The starting design is a nanobody (VHH) that sits against a putative esterase of the alpha/beta hydrolase fold family, from Alcanivoracaceae. All structures and binding changes here are computed, not measured.

Target sequence: MPARENAPFHGLLVPGLHGSDPDHWQQRWQSHLPWLHSLTLPDWQSTELAFWLDGLDLAANALSSPFVLIAHGFGCVAAAHWATTRPRRVAGLLLVAPALPETSPRRLPAPLTVPARLVASTSDPWMSLDEARRLARDWGCAFRNGGDLGHINSASGIGEWRQGFDDLRWLLSQRASRGTALTG

Starting nanobody: QVQLVESGGGSVQAGGSLRLSCAASGQTLSDYTMGWFRQAPGKEREGVAALNVGGGSTYYADSVKGRFTVSLDNAKNTVYLQMNSLKPEDTALYYCAADLLFLGTIGPASLWPYWGQGTQVTVSA

Structure prediction before any mutation:
């Protein structure tokens, strides 16, 4: 039963502002993949980065390293910043439909040094495709145009979001053998 | 690409046994979970059993626990499904599948990317 604690690796889902509702692809993925865990925050409306980083620290204490981060919206900002200062904890990132509130730092302290993919939508009201492509370059992520998916959330009508599973498969395929220090 | 070819299907009377094989080629499967699915006429494809190749963890649907066993021959890159005490309700087209994401679980068939063409199992009363 408790295979989650004994899985060969783990993933941490990092929702955006207001959390992820049950129809969100993150929640649907978790229902099928018990090695995925959800970040829990006391307040999903805060845009204070330090608050999110503290939440990530707490969630990571329950996970063996390294693990992948799978983030949406503002969660992408939090996950990316967290990973830059803790690179030995993170095996890779999937960053979906990033959203940068006016007060969020756009730049990372350094580019990401682990495999990462940023997926954007052509119709995202929070970030244009061109801005997302530029963000991926600046952050050190592989970029994928996800097509016309709005903010890539439950309102996008994508159910399980099977194309996103392919992004997750790509991310796992980029992980090098453990103990060889072969990183992209 | 992962290529999967099933074999070993056939007709058998209730109470009998069959062993299905799924030969894999194209990639090393050490990080994959191999799944067995089945589809009876007019029904959706359902998960039967799975084996995480690297970790050895297994999954069995409740309807087959104790009767079916999944196993691996690494040298032949082949996964087996040993089916004992077969019942008429086991009659179906059986498929082998592979994926990186399902670590000792099976999940919905629609989410799996690599499939064989299937092998028929018919169990007569």
């Amino acid at each position: 039963m408790p295979a989650r604690e004994n899985a060969p690796f783990h993933g941490l889902l990092v929702p955006g502002l207001h959390g992820s509702d049950p129809d969100h692809w993150q929640q649907r993925w978790q229902s099928h993949l018990p090695w995925l865990h959800s970040l829990t925050l006391p307040d999903w409306q805060s845009t204070e980065l330090a608050f999110w980083l503290d939440g990530l620290d707490l969630a990571a204490n329950a996970l063996s390293s390294p693990f992948v981060l799978i983030a949406h919206g503002f969660g992408c900002v939090a996950a990316a910043h967290w990973a830059t200062t803790r690179p030995r904890r993170v095996a890779g990132l999937l960053l979906v439909a990033p959203a940068l509130p006016e007060t969020s730092p756009r730049r990372l302290p350094a580019p990401l040094t682990v495999p990462a993919r940023l997926v954007a939508s052509t119709s995202d009201p929070w970030m244009s495709l061109d801005e997302a492509r530029r963000l991926a370059r600046d952050w050190g992520c592989a970029f994928r145009n996800g097509g016309d998916l709005g903010h890539i959330n439950s309102a996008s009508g994508i159910g399980e979001w099977r194309q996103g599973f392919d992004d997750l498969r790509w991310l796992l395929s980029q992980r090098a053998s453990r103990g060889t220090a072969l990183t992209g | 690409q992962v290529q999967l070819v099933e074999s070993g299907g056939g007709s058998v009377q209730a109470g009998g046994s069959l062993r299905l094989s799924c030969a894999a080629s194209g990639q090393t499967l050490s990080d994959y979970t191999m799944g067995w699915f089945r589809q009876a006429p007019g029904k959706e494809r359902e998960g039967v059993a799975a084996l995480n190749v690297g970790g050895g963890s297994t999954y069995y649907a409740d309807s087959v626990k104790g009767r079916f066993t999944v196993s691996l021959d690494n040298a032949k890159n082949t996964v087996y499904l040993q089916m004992n005490s077969l019942k008429p309700e086991d009659t179906a087209l059986y498929y082998c599948a592979a994926d990186l994401l399902f670590l000792g679980t099976i999940g919905p068939a629609s989410l799996w990317p690599y499939w064989g063409q299937g092998t028929q199992v018919t169990v007569s009363a």

Numbering is sequential along each chain, not by an antibody scheme. The nanobody meets the target through its CDR3 loop. Binder D99 forms a salt bridge with target R169, a helix residue that binder P113 also touches. Binder L101 lies against target L33, F165, L168 and R169, with a backbone hydrogen bond to target W35. Binder F102, L103, T105 and P108 cover target P8, F9 and H32 to W35, while binder L111 rests on target H32, E160, R162 and F165. Each variant is built on and compared with the best design so far, called the reference.

Would D99E with L101Y make the binder better?

Prediction: Probably not; it looks far worse. These CDR3 replacements lengthen the acid paired with target R169 and put a large, polar-tipped ring beside target F165 and L168. No reliable pose emerges, so neither can be singled out. The starting design remains the reference.

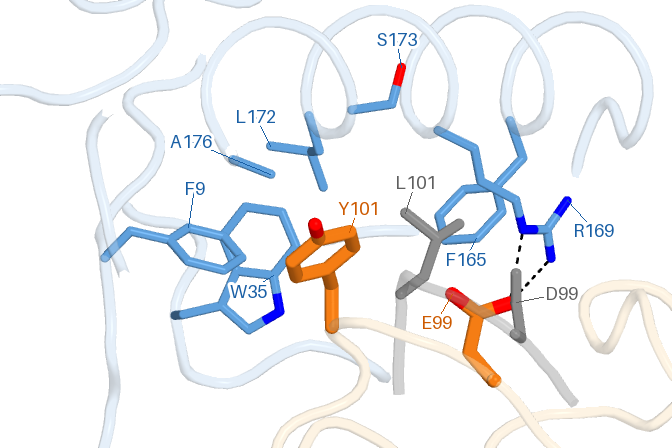
D99E and L101Y near target W35, F165 and R169, with old side chains gray, new ones orange and target residues blue. Here and below, any dashes link polar atoms that lie close in one sampled model; only those that persist from model to model count as bonds in the text.

Does the variant with D31N and P113K still hold onto the target as well as before?

Prediction: Yes, and it is expected to hold far better. In CDR3, K113 keeps proline's contact with target R169 and adds a salt bridge to target D166. In CDR1, N31 grazes target A176, S177 and R178, where aspartate had no steady partner. The pose shifts, shedding some packing on target P8, L33 and E160. The new charge pair plausibly helps, though its share is not isolated. Both replacements enter the reference.

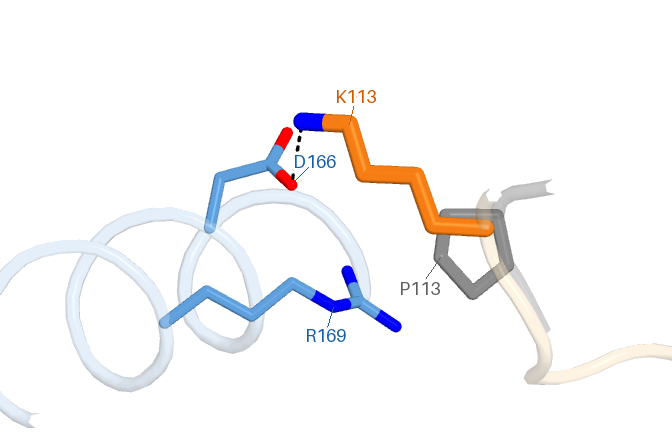
P113K beside target D166 and R169.

Is T28N bad news for binding?

Prediction: No, it is neutral news, with modelled binding about the same. Although the pose shifts, neither polar side chain at this CDR1 position touches the target steadily. The reference keeps T28.

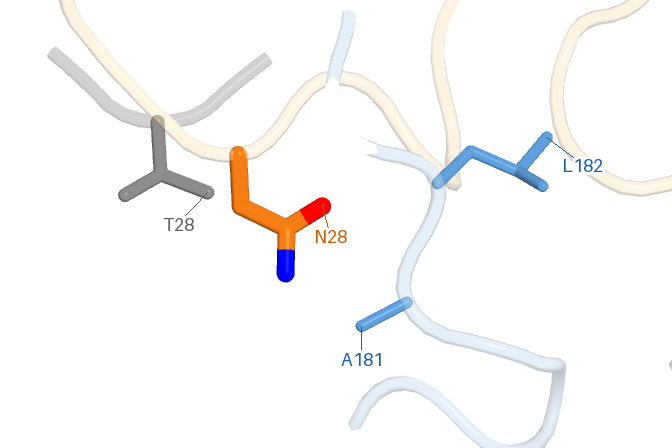
T28N with target A181 and L182.

Would D99E with K113W improve the binder?

Prediction: Probably not; it looks much worse. Binder D99 and K113 form salt bridges with target R169 and D166, respectively. With the acid lengthened and the positive charge gone, the nanobody cannot be placed with confidence. Neither replacement is kept.

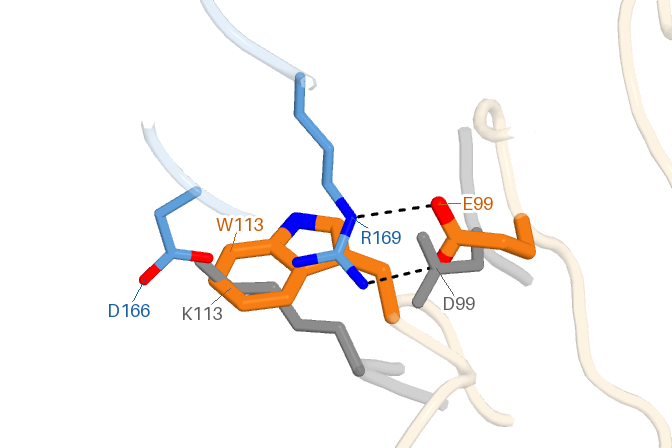
D99E and K113W beside target D166 and R169.

With K113W alone, does the nanobody hold on as well as before?

Prediction: No, its computed hold is far weaker. Even with binder D99 intact, there is no dependable pose. Tryptophan cannot reproduce lysine's salt bridge to target D166, and its bulky double ring may fit poorly beside target R169, although no contacts are available to confirm a cause. The reference stands.

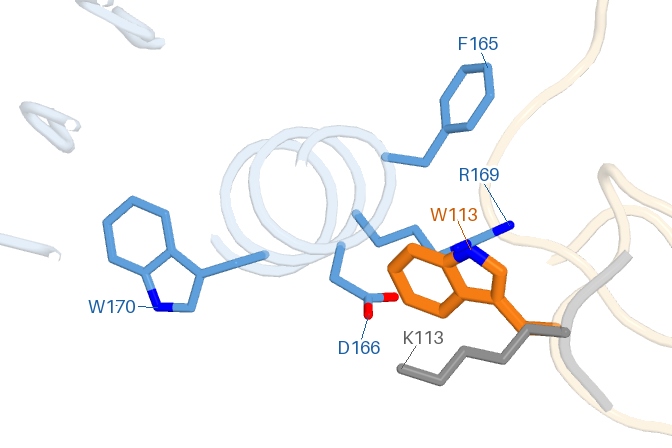
K113W laid onto the earlier design's pose, near target F165, D166, R169 and W170.

Are G56R and L101F together bad news for binding?

Prediction: Yes, predicted binding suffers. In CDR2, R56 gains hydrogen bonds to target N6 and packing on target P8, where glycine had no lasting contact. Binder F101 keeps leucine's packing partners and adds target L33 and L172, but loses the backbone hydrogen bond to target W35. In the shifted pose, binder L103 also leaves target F9 and W35. The ring may unseat CDR3, or the arginine may draw the nanobody aside. Both are dropped.

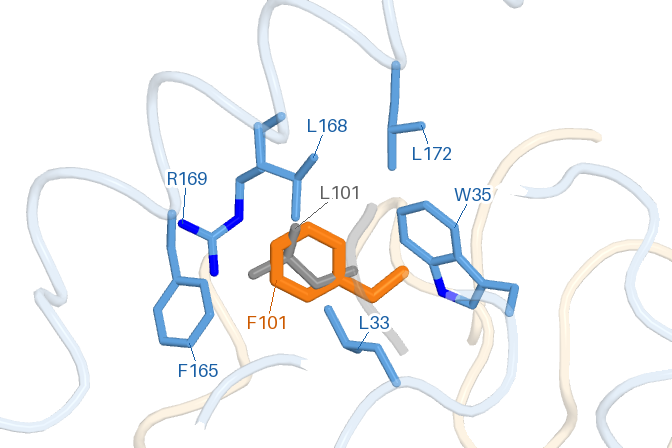
L101F among target L33, W35, F165, L168, R169 and L172.

Would L100I with T105K make the binder better?

Prediction: Probably not; it looks unchanged. In CDR3, I100 packs against target R169 and L172 as leucine does, giving up target S173. Binder K105 retains threonine's contact with target P34. Elsewhere, binder K113 comes close to the like charge of target R169. Largely preserved packing fits the even result, and the reference stays as it is.

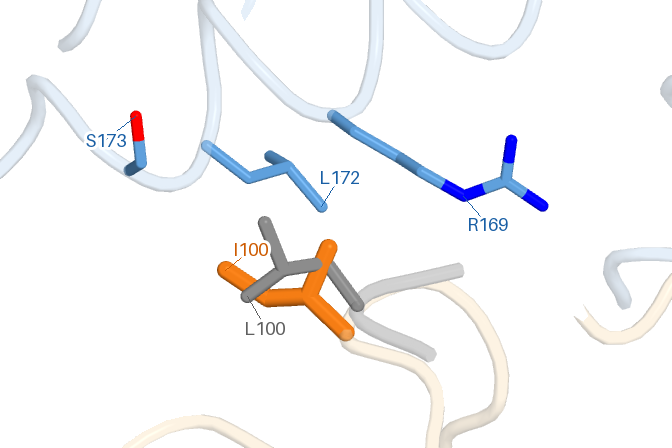
L100I beside target R169, L172 and S173.

Does the N52Y variant still hold onto the target as well as before?

Prediction: Yes, and its modelled hold is even better. Asparagine at this CDR2 position has no steady target contact, whereas tyrosine hydrogen bonds to target R175 in a shifted pose. The longer side chain probably spans a gap that asparagine cannot, adding support outside CDR3. Y52 joins the reference.

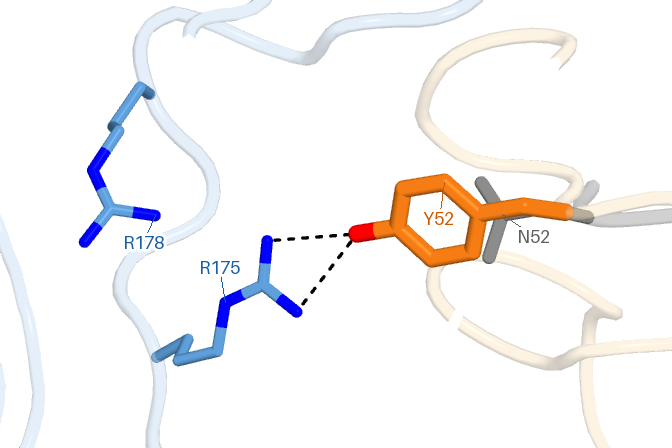
N52Y with target R175 and R178.

Does G55T spell trouble for binding?

Prediction: No, computed binding is about the same. Glycine at this CDR2 position makes no regular contact, and threonine only brushes target P8 and L182 as the pose moves. So light a touch seems to add little, and G55 stays.

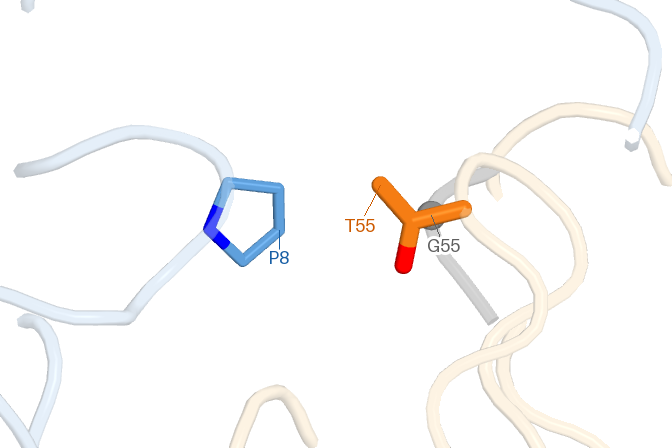
G55T near target P8, with the old binder laid onto the new pose.

Would L101E make a better binder?

Prediction: Probably not; it looks far worse. Binder E101 keeps the backbone hydrogen bond to target W35 and the packing on target F165, L168 and R169. It even adds contact with target L172 and a hydrogen bond to the backbone of target R169, though binder Y52 loses its bond to target R175. The likely cost is burying a charge among hydrophobic side chains, which cannot replace the water it gives up. L101 stays.

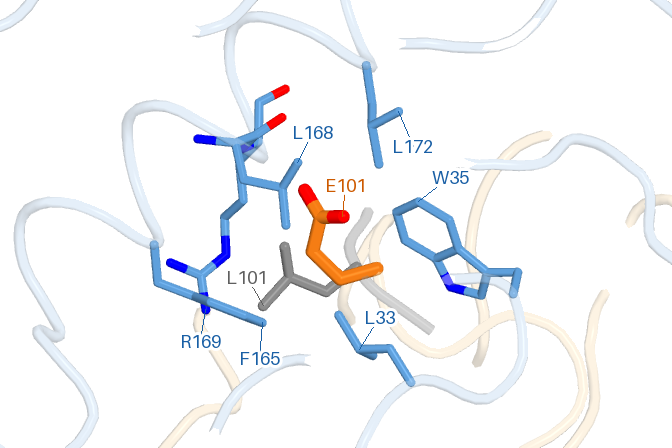
L101E among target W35, F165, L168, R169 and L172.

With L101K and G107S, does the nanobody hold on as well as before?

Prediction: No, it is expected to hold far less well. Binder K101 abandons leucine's hydrophobic site and merely grazes target G184. The pose rearranges: binder F102 moves from target L33 to F9 and W35, and binder Y52 loses its bond to target R175. Further along CDR3, S107 turns glycine's faint touch on target H32 into a backbone hydrogen bond. A charge at binder position 101 is again the likelier problem, though it is not tested alone here. Neither replacement is kept.

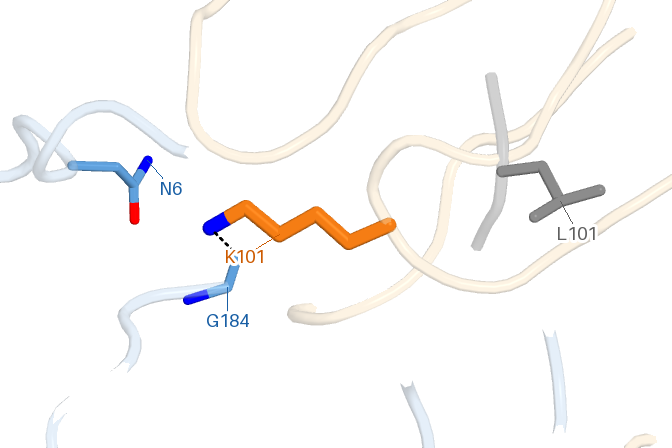
L101K with target N6 and G184, the old binder laid onto the new pose.

Is L101M with P108Y bad news for binding?

Prediction: Yes, modelled binding falls. Binder M101 preserves leucine's contacts and adds target L33. In the same loop, Y108 rests on target H32 as proline does and hydrogen bonds to the backbone of target S31. The pose shifts, but these contacts do not explain the decline. Losing proline's rigidity or leucine's branched shape might matter. The reference is unchanged.

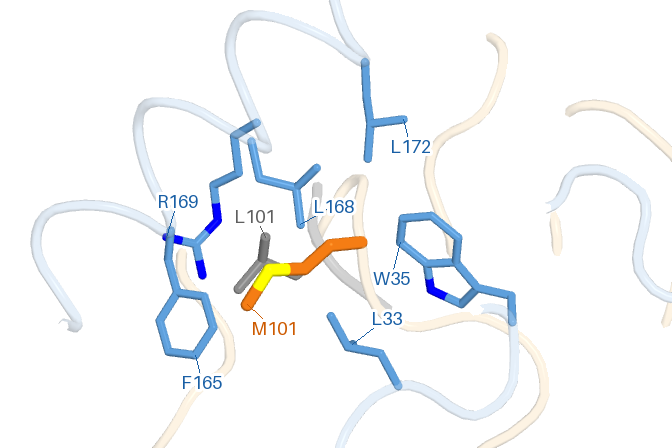
L101M among target L33, W35, F165, L168 and R169.

Would L100P with K113F make the binder better?

Prediction: Probably, yes. Binder P100 keeps contact with target R169 but leaves target L172 and S173. Binder F113 also lies against target R169, without lysine's salt bridge to target D166. As the pose shifts, binder L101 gains packing on target W35 and L172, and binder F102 reaches target F165. Binder Y52 loses its bond to target R175, and binder L111 leaves target H32.

Proline may shape the loop for closer hydrophobic packing, and a single ring may fit against arginine where tryptophan's larger one does not. Neither replacement can take sole credit, but the salt bridge appears dispensable in this setting. Both enter the reference.

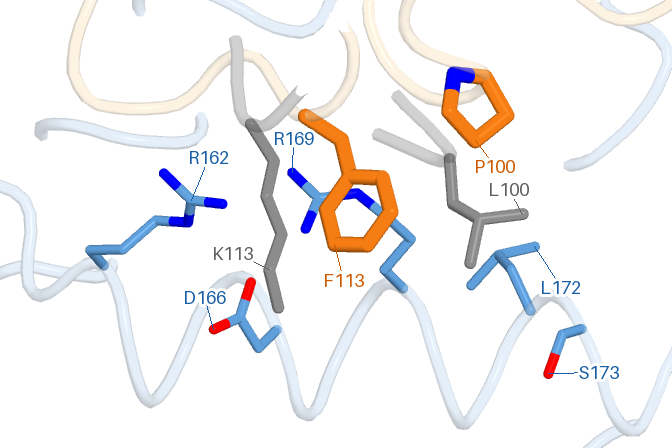
L100P and K113F near target D166, R169, L172 and S173.

Does the variant with Y52N and L103I keep its hold on the target?

Prediction: No, its predicted hold is much weaker. In the reference, binder Y52 rests on target P8, and binder L103 covers target P8, F9 and W35. Shortening the first and moving the branch point of the second leaves no trustworthy pose. Both may loosen the fit on these target loops, in unknown shares. Neither is adopted.

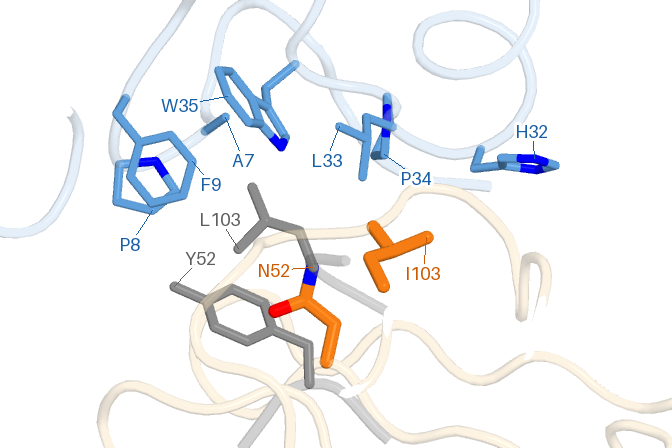
Y52N and L103I laid onto the earlier design's pose, near target P8, F9 and W35.

Are P100I and T105R bad news for binding?

Prediction: Yes, computed binding suffers greatly. Binder I100 still touches target R169, and binder R105 still touches target P34. However, threonine's hydrogen bond to the backbone of target H32 disappears, as does the packing of binder L101 on target W35. The similar pair L100I and T105K is neutral in an earlier reference without these interactions, suggesting that the present loop arrangement has more to lose. P100 and T105 stay.

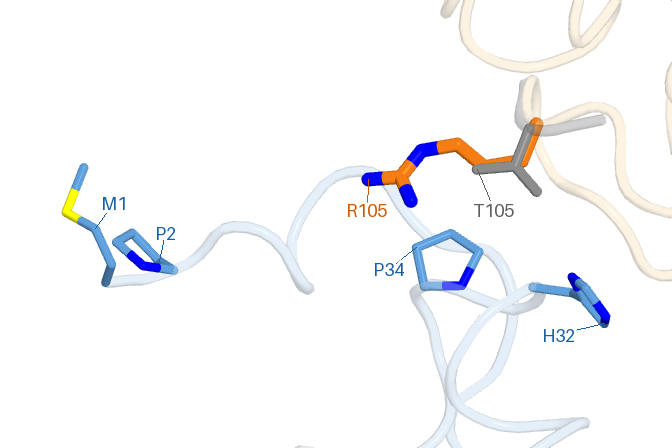
T105R near target H32 and P34.

Would S57G with G107I improve the binder?

Prediction: Probably not; it looks far worse. In CDR2, G57 skims target P2, where serine has no steady contact. Binder I107 packs against target H32, which glycine hardly reaches, but its neighbours lose out: binder T105 gives up its bond to that histidine's backbone, binder P108 leaves target E160, and binder L101 stops packing on target W35. Isoleucine may crowd the loop, though added flexibility in CDR2 could contribute. The reference stands.

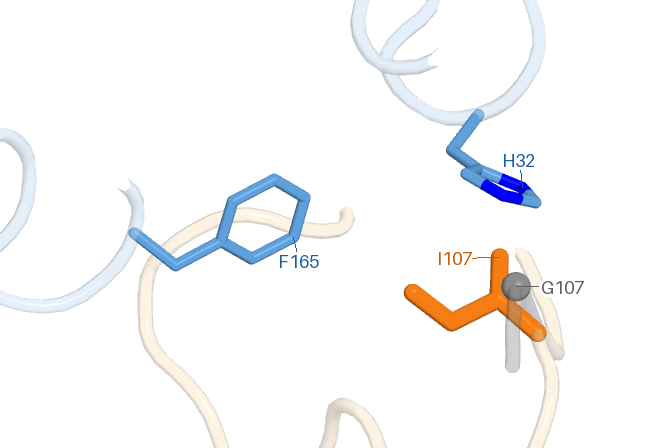
G107I beside target H32 and F165.

With D99L and F113L, does the nanobody hold on as well as before?

Prediction: No, it is expected to hold far less well. Both positions face target R169, and leucine offers neither aspartate's charge nor phenylalanine's flat ring. No convincing pose is found, so the two effects cannot be separated. Neither replacement is kept.

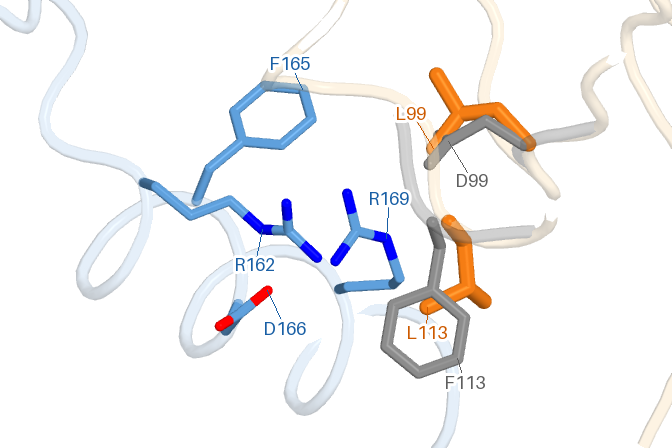
D99L and F113L laid onto the earlier design's pose, near target F165, D166 and R169.

The best design overall carries D31N, N52Y, L100P and P113F. It is predicted to bind far better than the starting design, and its interface is modelled with confidence.

Final nanobody: QVQLVESGGGSVQAGGSLRLSCAASGQTLSNYTMGWFRQAPGKEREGVAALYVGGGSTYYADSVKGRFTVSLDNAKNTVYLQMNSLKPEDTALYYCAADPLFLGTIGPASLWFYWGQGTQVTVSA

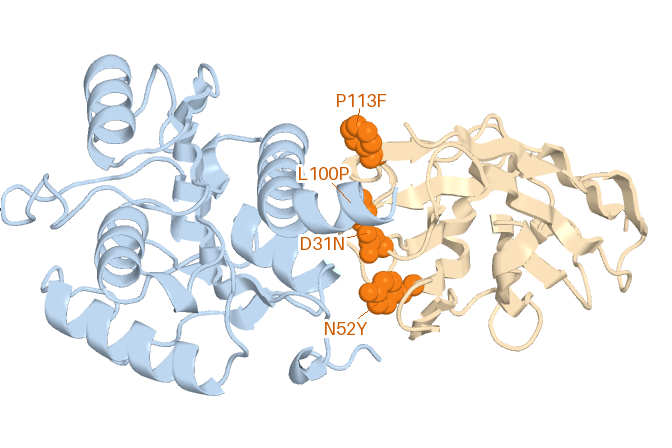
The final complex, with the target pale blue, the binder pale orange and side chains that differ from the start as orange spheres.

The predictions favor a binder whose CDR3 surrounds target R169 and covers the hydrophobic surface beside it. Binder D99 supplies a short acid for that arginine, P100 and F113 pack against it, and L111 adds a backbone hydrogen bond. At binder position 101, leucine is favored against target W35, F165, L168 and L172, since every variant replacing it fares worse. Hydrophobic binder F102 and L103 extend the cover to target L33, P8 and F9, supported by tyrosine at binder position 52. Near target H32, the favored arrangement is a hydrogen-bonding T105, a small G107 and a rigid P108 on the binder.

The predictions argue most directly against glutamate at binder position 101 and tryptophan at 113. Evidence from paired replacements also cautions against lysine or aromatic rings at 101, changes to D99 or L103, and bulk at 107. Extra contacts alone do not ensure better predicted binding, especially when they come at the expense of the central CDR3 packing.